# A nanobody against a jellyfish rhodanese-like protein

The target is thiosulfate sulfurtransferase/rhodanese-like domain-containing protein 3 isoform X1, from Rhopilema esculentum.

Target sequence: MIRAAFFILNLILVAHAGSKEEPPIGVTVEQLFELMRSEDVTLIDVREPWELSVMGKIAGSTNIQGWKLKYALSLSSGEFKKRYGISLPAKNDCNLIFHCATGGRSLKAVTLARQMGWYCSRHLLGGFKAWKEYFE

Starting nanobody, numbered sequentially along the chain: QVQLVESGGGLVQPGRSLRLSCAASGYDISNDDAAWYRQAPGKQRELVASIYNNGWTIYADSVKGRFTISRDNGKNTVYLQMNSLKPEDTAVYYCNVDGGTYWGQGTQVTVSS

This is the structural model for those sequences.
């Protein structure tokens, strides 16, 4: 009994000491709305262009199709701005946020972006569908 | 390695039905978005229908009420049920998975009397 208590306590201490808090990978619609009102957010819509035409877009977003994203994020800052009309976010930017229709493609997008060095980037949980439902 | 193979196209009279299939191999489509597009000669490729990983569906206005997109993840296949076909539905139909990432080679649908 005493030996088990010592083991449990040591495991808790080791786990706690070894943990690093990472920014959550996702944001809710409410959190994104607040960020966009109070900060300089780079919002990347990874949907196909027809989805924007049929369903609309989030104001201030830039469309970069998900299958082109690795290429886009590999561009120099100058070429990225020339091609997309916005600044390539700094690697430490926590306000680089991806979205799609329902959250699936944007999870792949933020995973890729973090692997490429944007370790603080996030994505919109529930995508455009959740955004639209929140504001309708 | 990833292949999407469309089937079920053909020549049909107006008012008839066809069911298109898109069988995927080398890739499990069960958690991805899928779509059908079509391209008539001299026209740009256009969306017909999309089915998202959460089951949400979107249809082009020209096919709403006539076409139904569905999927069978056990067969790794996406379907397009095309009812009440019209001459303007004549096109090559393409299957797409993962938002533009994977494409089939297309199947011809011709609606003519």
């Amino acid at each position: 009994m005493i030996r088990a208590a010592f083991f449990i306590l040591n495991l808790i201490l080791v786990a706690h000491a070894g943990s690093k808090e990472e920014p959550p990978i996702g944001v809710t619609v409410e959190q994104l709305f607040e960020l966009m009102r109070s900060e300089d957010v780079t919002l990347i819509d990874v949907r196909e262009p027809w989805e924007l035409s049929v369903m609309g877009k989030i104001a201030g977003s830039t469309n970069i199709q998900g299958w082109k994203l690795k290429y886009a994020l590999s561009l120099s800052s100058g070429e990225f701005k020339k091609r997309y009309g916005i600044s390539l976010p700094a690697k430490n930017d926590c306000n680089l946020i991806f979205h799609c229709a329902t959250g699936g493609r944007s999870l792949k997008a933020v995973t890729l972006a973090r692997q490429m060095g944007w370790y603080c980037s996030r994505h919109l949980l529930g995508g455009f569908k959740a955004w639209k439902e929140y504001f309708e | 390695q990833v292949q999407l193979v469309e089937s079920g196209g053909g020549l049909v009279q107006p008012g008839r039905s066809l069911r298109l299939s898109c069988a995927a191999s080398g890739y499990d489509i069960s958690n991805d978005d899928a779509a059908w597009y079509r391209q008539a000669p001299g026209k740009q490729r256009e969306l017909v229908a999309s089915i998202y990983n959460n089951g949400w569906t979107i249809y082009a206005d020209s096919v709403k009420g006539r076409f139904t997109i569905s999927r069978d993840n056990g067969k790794n296949t996406v379907y397009l049920q095309m009812n009440s076909l019209k001459p303007e539905d004549t096109a090559v139909y393409y299957c797409n998975v993962d938002g533009g990432t994977y494409w089939g080679q297309g199947t011809q649908v011709t609606v003519s009397s």

Every structure and binding outcome described here is predicted by computation, not measured.

## CDR2 and CDR3 around the target's Trp50

The first round makes two changes to the nanobody, Ser50Arg and Gly99Leu. Ser50, in CDR2, rests against the target's Trp50, while Gly99, in CDR3, grazes the target's Glu48, Trp67 and Arg105. The variant is a far poorer predicted binder, and the starting sequence remains the working design. No reliable pose emerges. Both replacements are much larger than the originals, so crowding at either site is plausible.

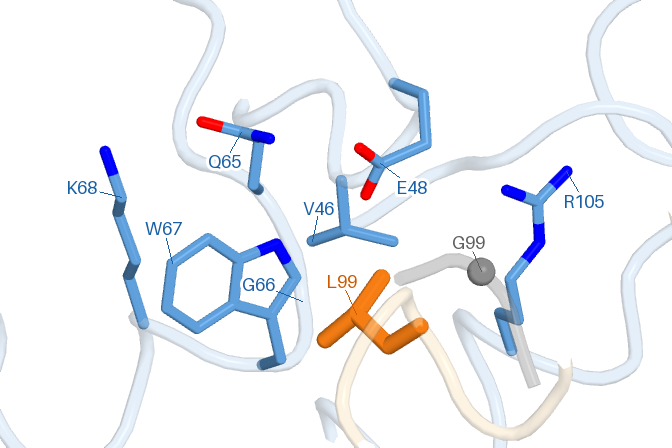
Gly99Leu is overlaid on the earlier pose near the target's Glu48, Trp67 and Arg105, with the old side chain gray, the new one orange and target residues blue. Here and below, any dashes link polar atoms that lie close in one sampled model; a bond that most other predictions lack is treated as absent in the text.

Round 2 combines Ser50Thr, at the contact with the target's Trp50, with Asn54Asp, whose original asparagine lies against the target's Thr102. This is a better predicted binder and becomes the working design. Thr50 keeps the tryptophan contact, and Asp54 forms a salt bridge with the target's Lys129. Adding charge with almost no change in shape is a likely source of the gain, though the threonine's extra methyl group may also contribute.

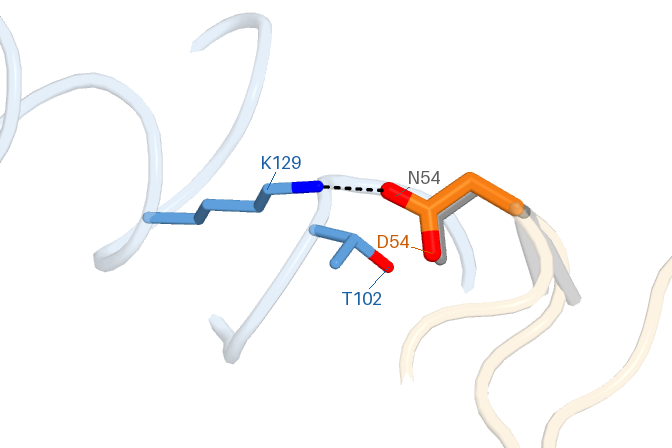
Asn54Asp is shown with the target's Thr102 and Lys129.

Round 3 tries Ile58Ala and Asp98Leu. Ile58, in CDR2, contacts the target's Trp50 and Met55, and Asp98, in CDR3, makes a salt bridge with its Lys108. The result is a poorer predicted binder and is set aside. Ala58 reaches only Trp50, while Leu98 lies against the target's Arg105 with no charge to offer. The binder's Tyr27 and Tyr37 also lose their contacts with Lys108 and Trp50, respectively. Reduced hydrophobic cover and the missing ion pair could both matter.

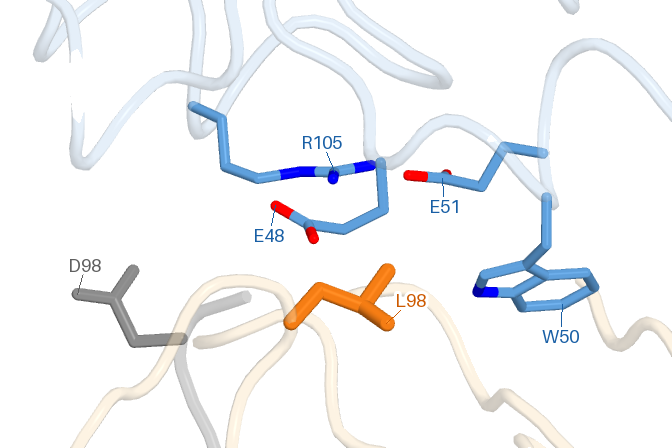
Asp98Leu is shown near the target's Glu48, Trp50, Glu51 and Arg105, with the earlier binder overlaid on the new pose.

## The target's Thr102 loop and the Trp67 edge

Round 4 brings Tyr52Phe and Asn53Asp into CDR2. Tyr52 hydrogen-bonds to the target's Glu51 and nestles against its Ala101 and Thr102, while Asn53 hydrogen-bonds to Thr102. Together the changes give a far poorer predicted binder, with no dependable pose, and both are dropped. Phenylalanine lacks the tyrosine hydroxyl, and aspartate lacks the amide's hydrogen-bond donor, so either change could undo a polar contact despite preserving shape.

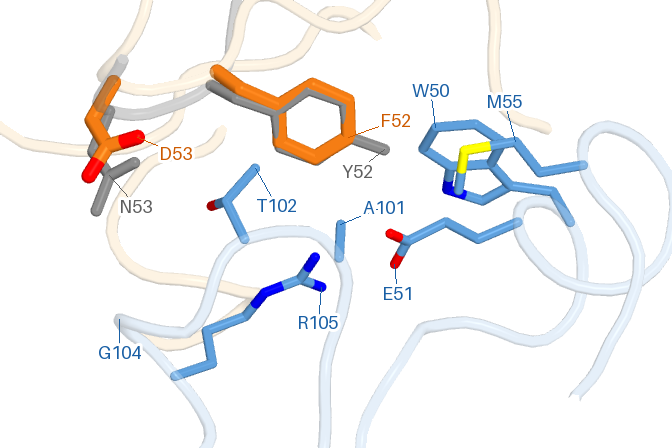
Tyr52Phe and Asn53Asp are shown with the target's Glu51, Ala101 and Thr102.

In round 5 the changes are Gly99Ile and Gly100Tyr. Both CDR3 glycines skim the target's Glu48 and Trp67, and Gly99 also approaches its Arg105. This variant is a far poorer predicted binder and is discarded. It cannot be placed with confidence. Light contact need not mean spare room: the glycines may allow a close approach, or a backbone turn, that bulky residues prevent.

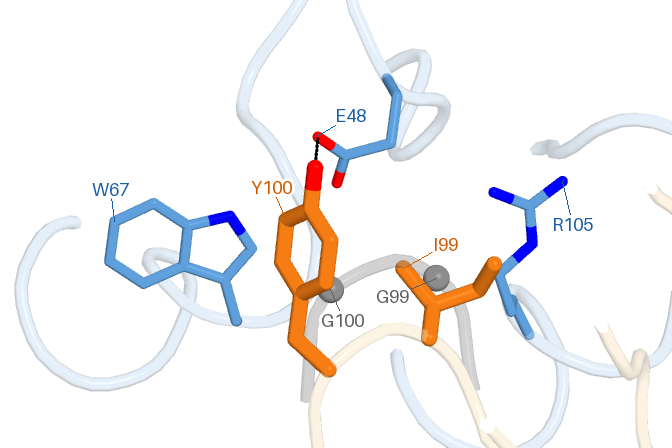
Gly99Ile and Gly100Tyr are shown beside the target's Glu48, Trp67 and Arg105.

Round 6 pairs Trp56Gln with Gly99Pro. Trp56, in CDR2, lies across the target's Met55 and Lys129, whereas Gly99 makes only its glancing contacts. A poorer predicted binder results, leaving the working design unchanged. Pro99 does settle against the target's Glu48 and Arg105, but Gln56 hardly reaches Met55 or Lys129, and the binder's Tyr37 and Ile58 lose some packing. Losing the broad indole surface may outweigh anything proline adds, although proline also constrains the loop.

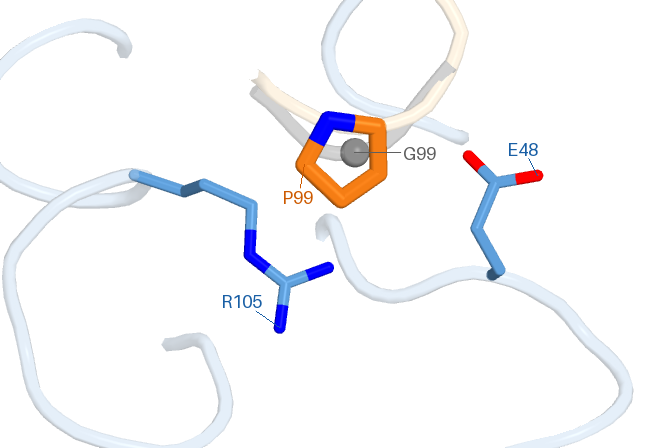
Gly99Pro is shown with the target's Glu48 and Arg105.

Round 7 introduces Trp56Val, at the contact with the target's Met55 and Lys129, and Gly100Tyr, at the edge of its Glu48 and Trp67. The design is a far poorer predicted binder and goes no further. Its pose is unresolved. Both changes echo earlier setbacks, since valine is probably too short to replace the indole and tyrosine may again crowd CDR3.

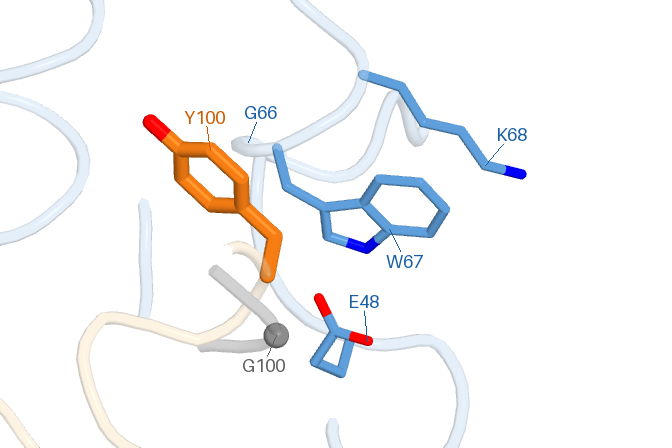
Gly100Tyr is overlaid on the earlier pose near the target's Glu48 and Trp67.

Round 8 tests Thr50Glu and Asn53Tyr, replacing the binder's contact with the target's Trp50 and its hydrogen bond to the target's Thr102. The pair yields a far poorer predicted binder and is not kept. No trustworthy complex is modelled. Glutamate would push a long, charged side chain against an aromatic ring, and tyrosine may be too large beside the Thr102 loop.

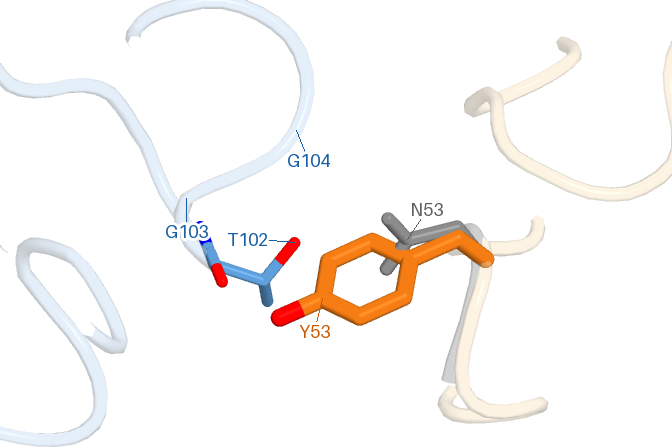
Asn53Tyr is overlaid on the earlier pose beside the target's Thr102, Gly103 and Gly104.

Round 9 combines Asn53Leu with the reversion Asp54Asn. The outgoing residues supply a hydrogen bond to the target's Thr102 and a salt bridge to its Lys129. This too is a far poorer predicted binder, without a credible pose, and is dropped. Neither interaction can survive as it was. Because the starting nanobody docks with Asn54, however, the reversion alone seems unlikely to explain the whole loss.

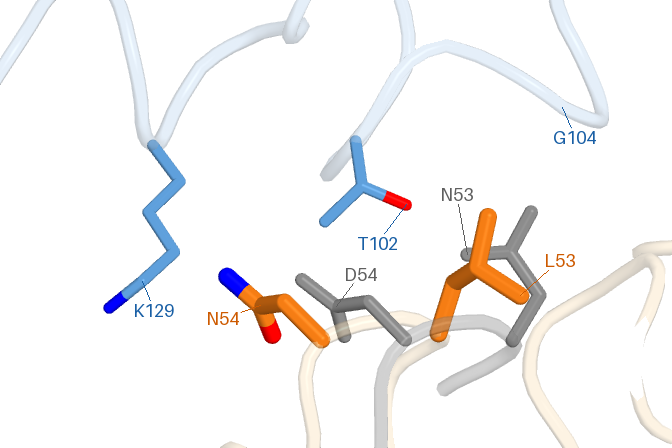
Asn53Leu and Asp54Asn are shown with the target's Thr102, Gly104 and Lys129.

## CDR1 and the target's Lys108

Round 10 makes Tyr27Gly and Asp32Gly in CDR1. Both original residues engage the target's Lys108, Tyr27 through a hydrogen bond and Asp32 through a salt bridge. The variant is about as good a predicted binder as the working design, which stays in place. Gly27 has no lasting contact and Gly32 only brushes the lysine. These interactions appear dispensable, perhaps because the binder's Asp98 still pairs with Lys108 and its Asp33 gains packing against the target's Arg105.

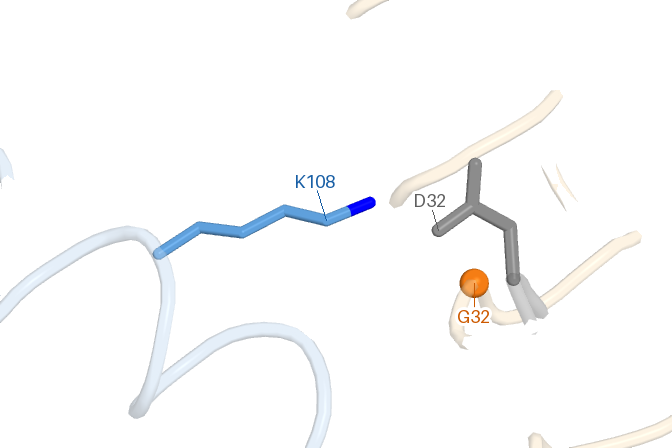
Asp32Gly is shown with the target's Lys108.

Round 11 tries Tyr27Ala and Asn31Gly. Tyr27 has its hydrogen bond to the target's Lys108, while Asn31 has no persistent partner on the target. The outcome is a better predicted binder, and both changes enter the working design. Neither new residue holds a contact with the target, so the contacts do not explain the gain. An effect on the shape of CDR1 is possible.

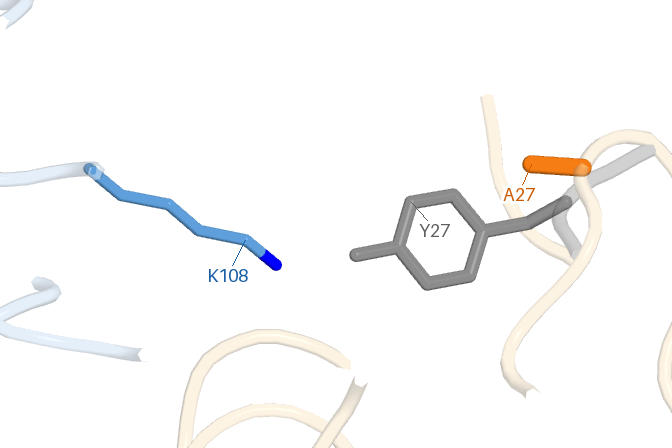
Tyr27Ala is shown with the target's Lys108.

## The target's Met55 patch and Arg105 helix

Round 12 applies Trp56Val and Ile58Thr. Trp56 now covers the target's Met55, Thr102 and Lys129, and Ile58 meets its Trp50 and Met55. The variant is a far poorer predicted binder and is abandoned. No convincing pose is found. Both changes remove nonpolar surface around Met55, which suggests, with rounds 3, 6 and 7, that this patch favors substantial hydrophobic cover.

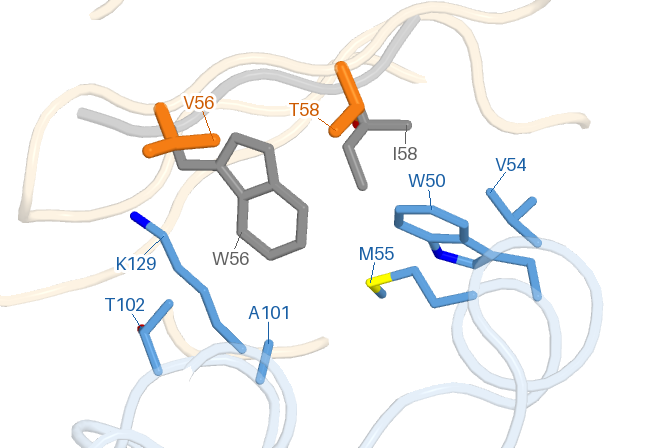
Trp56Val and Ile58Thr are overlaid on the earlier pose near the target's Trp50, Met55, Thr102 and Lys129.

In round 13, CDR3 receives Asp98Ser and Thr101Ser. Asp98 is salt-bridged to the target's Lys108, and Thr101 just reaches its Trp67. The changes make a far poorer predicted binder and are not retained. Ser98 only grazes the target's Arg105 and Lys108, while Ser101 remains marginal at Trp67. The lost charge is the likelier cause, consistent with round 3, though neither round changes Asp98 alone.

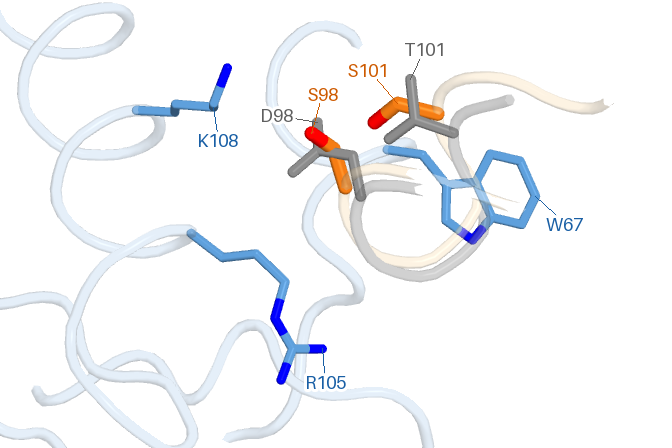
Asp98Ser and Thr101Ser are shown with the target's Trp67, Arg105 and Lys108.

Round 14 joins Asp33Glu to Asn53Leu. Asp33, in CDR1, forms a salt bridge with the target's Arg105, and Asn53 hydrogen-bonds to its Thr102. The result is a far poorer predicted binder, so the working design stands. Glu33 preserves the salt bridge and even adds a hydrogen bond to Thr102, but Leu53 makes only faint contact with the target's Thr102 and Gly104. Leucine may suit this polar spot badly, or the longer acid may disturb the fit.

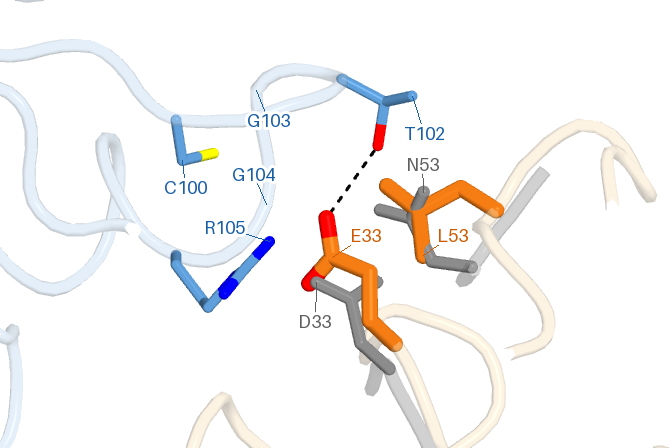
Asp33Glu and Asn53Leu are shown with the target's Thr102, Gly104 and Arg105.

## Contacts around the target's Trp50 and Trp67

Round 15 makes Thr50Leu, where the binder meets the target's Trp50, and Gly100His, where it passes lightly over the target's Glu48 and Trp67. This is a far poorer predicted binder and is left behind. Its placement is uncertain. Leucine is uncharged, so size may be what it shares with arginine and glutamate at position 50. Histidine likewise repeats the bulk of tyrosine at position 100.

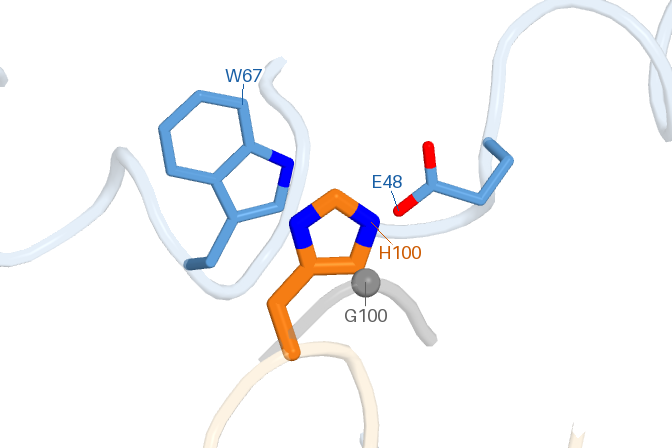
Gly100His is shown near the target's Glu48 and Trp67.

Round 16 couples Asn53Gly with Thr101Asn. Asn53 holds its hydrogen bond to the target's Thr102, and Thr101 sits at the fringe of the target's Trp67. The variant is a comparable predicted binder and is not adopted. Gly53 loses steady contact, while Asn101 lies against Trp67, so a loss and a gain may cancel. Alternatively, the hydrogen bond may be optional, with position 53 mainly intolerant of bulk or charge.

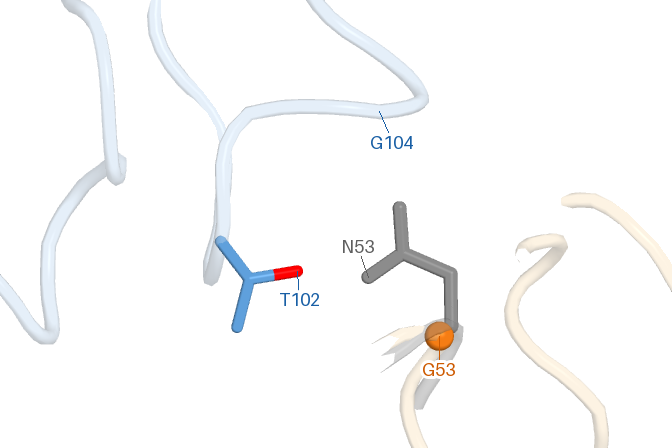
Asn53Gly is shown with the target's Thr102 and Gly104.

Round 17 combines Ala34Val with Thr101Asn. Ala34, in CDR1, has no stable target contact, and Thr101 only skims the target's Trp67. The pair gives a better predicted binder and is carried forward. Asn101 again rests against Trp67, and the binder's Asp98 gains contact with the target's Arg105. Tyr37 of the binder loses its packing against the target's Trp50 but keeps the hydrogen bond. Laying an amide against the indole plausibly helps, though Val34, still making no steady contact, could act by supporting the binder's loops.

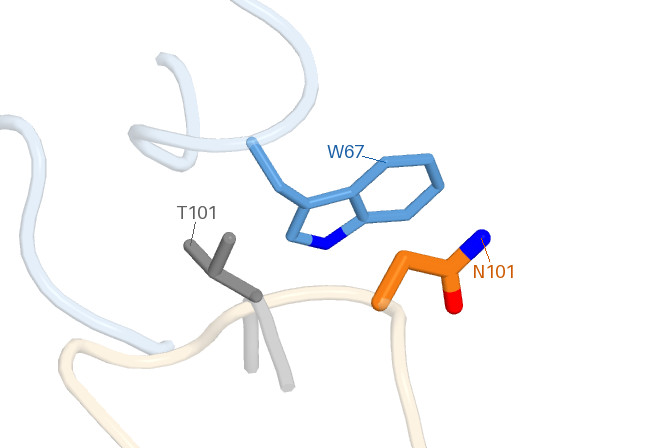
Thr101Asn is shown with the target's Trp67.

## What the target asks of a binder

The best design overall comes from round 17 and carries Tyr27Ala, Asn31Gly, Ala34Val, Ser50Thr, Asn54Asp and Thr101Asn. It is a far better predicted binder than the starting nanobody, with a confidently modelled interface.

Final sequence: QVQLVESGGGLVQPGRSLRLSCAASGADISGDDVAWYRQAPGKQRELVATIYNDGWTIYADSVKGRFTISRDNGKNTVYLQMNSLKPEDTAVYYCNVDGGNYWGQGTQVTVSS

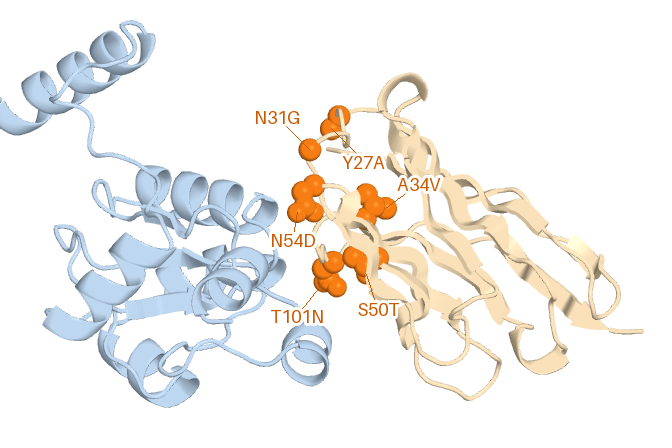
The final complex is shown with the target pale blue, the binder pale orange and the side chains that differ from the start as orange spheres.

The predictions favor acidic binder residues opposite the target's basic ones: Asp33 at Arg105, Asp54 at Lys129 and Asp98 at Lys108. The binder's Asp32 also pairs with Lys108 but seems less important, and its Tyr27 can be spared.

Around the target's Trp50 and Met55, they favor a compact residue such as threonine at binder position 50 and the larger hydrophobic Trp56 and Ile58, supported by framework Tyr37 and Leu47. Polar contacts complete the fit, with the binder's Tyr52 bonding to the target's Glu51 and its Asn53 to Thr102. Near the target's Trp67, the favored arrangement is glycine at binder positions 99 and 100, followed by asparagine at 101.

Since every round changes two residues, each preference remains an inference. On that basis, the predictions argue against bulk at binder positions 50, 53, 99 and 100, against shrinking Trp56 or Ile58, and against giving up the Tyr52 hydroxyl or the charge on Asp54 or Asp98.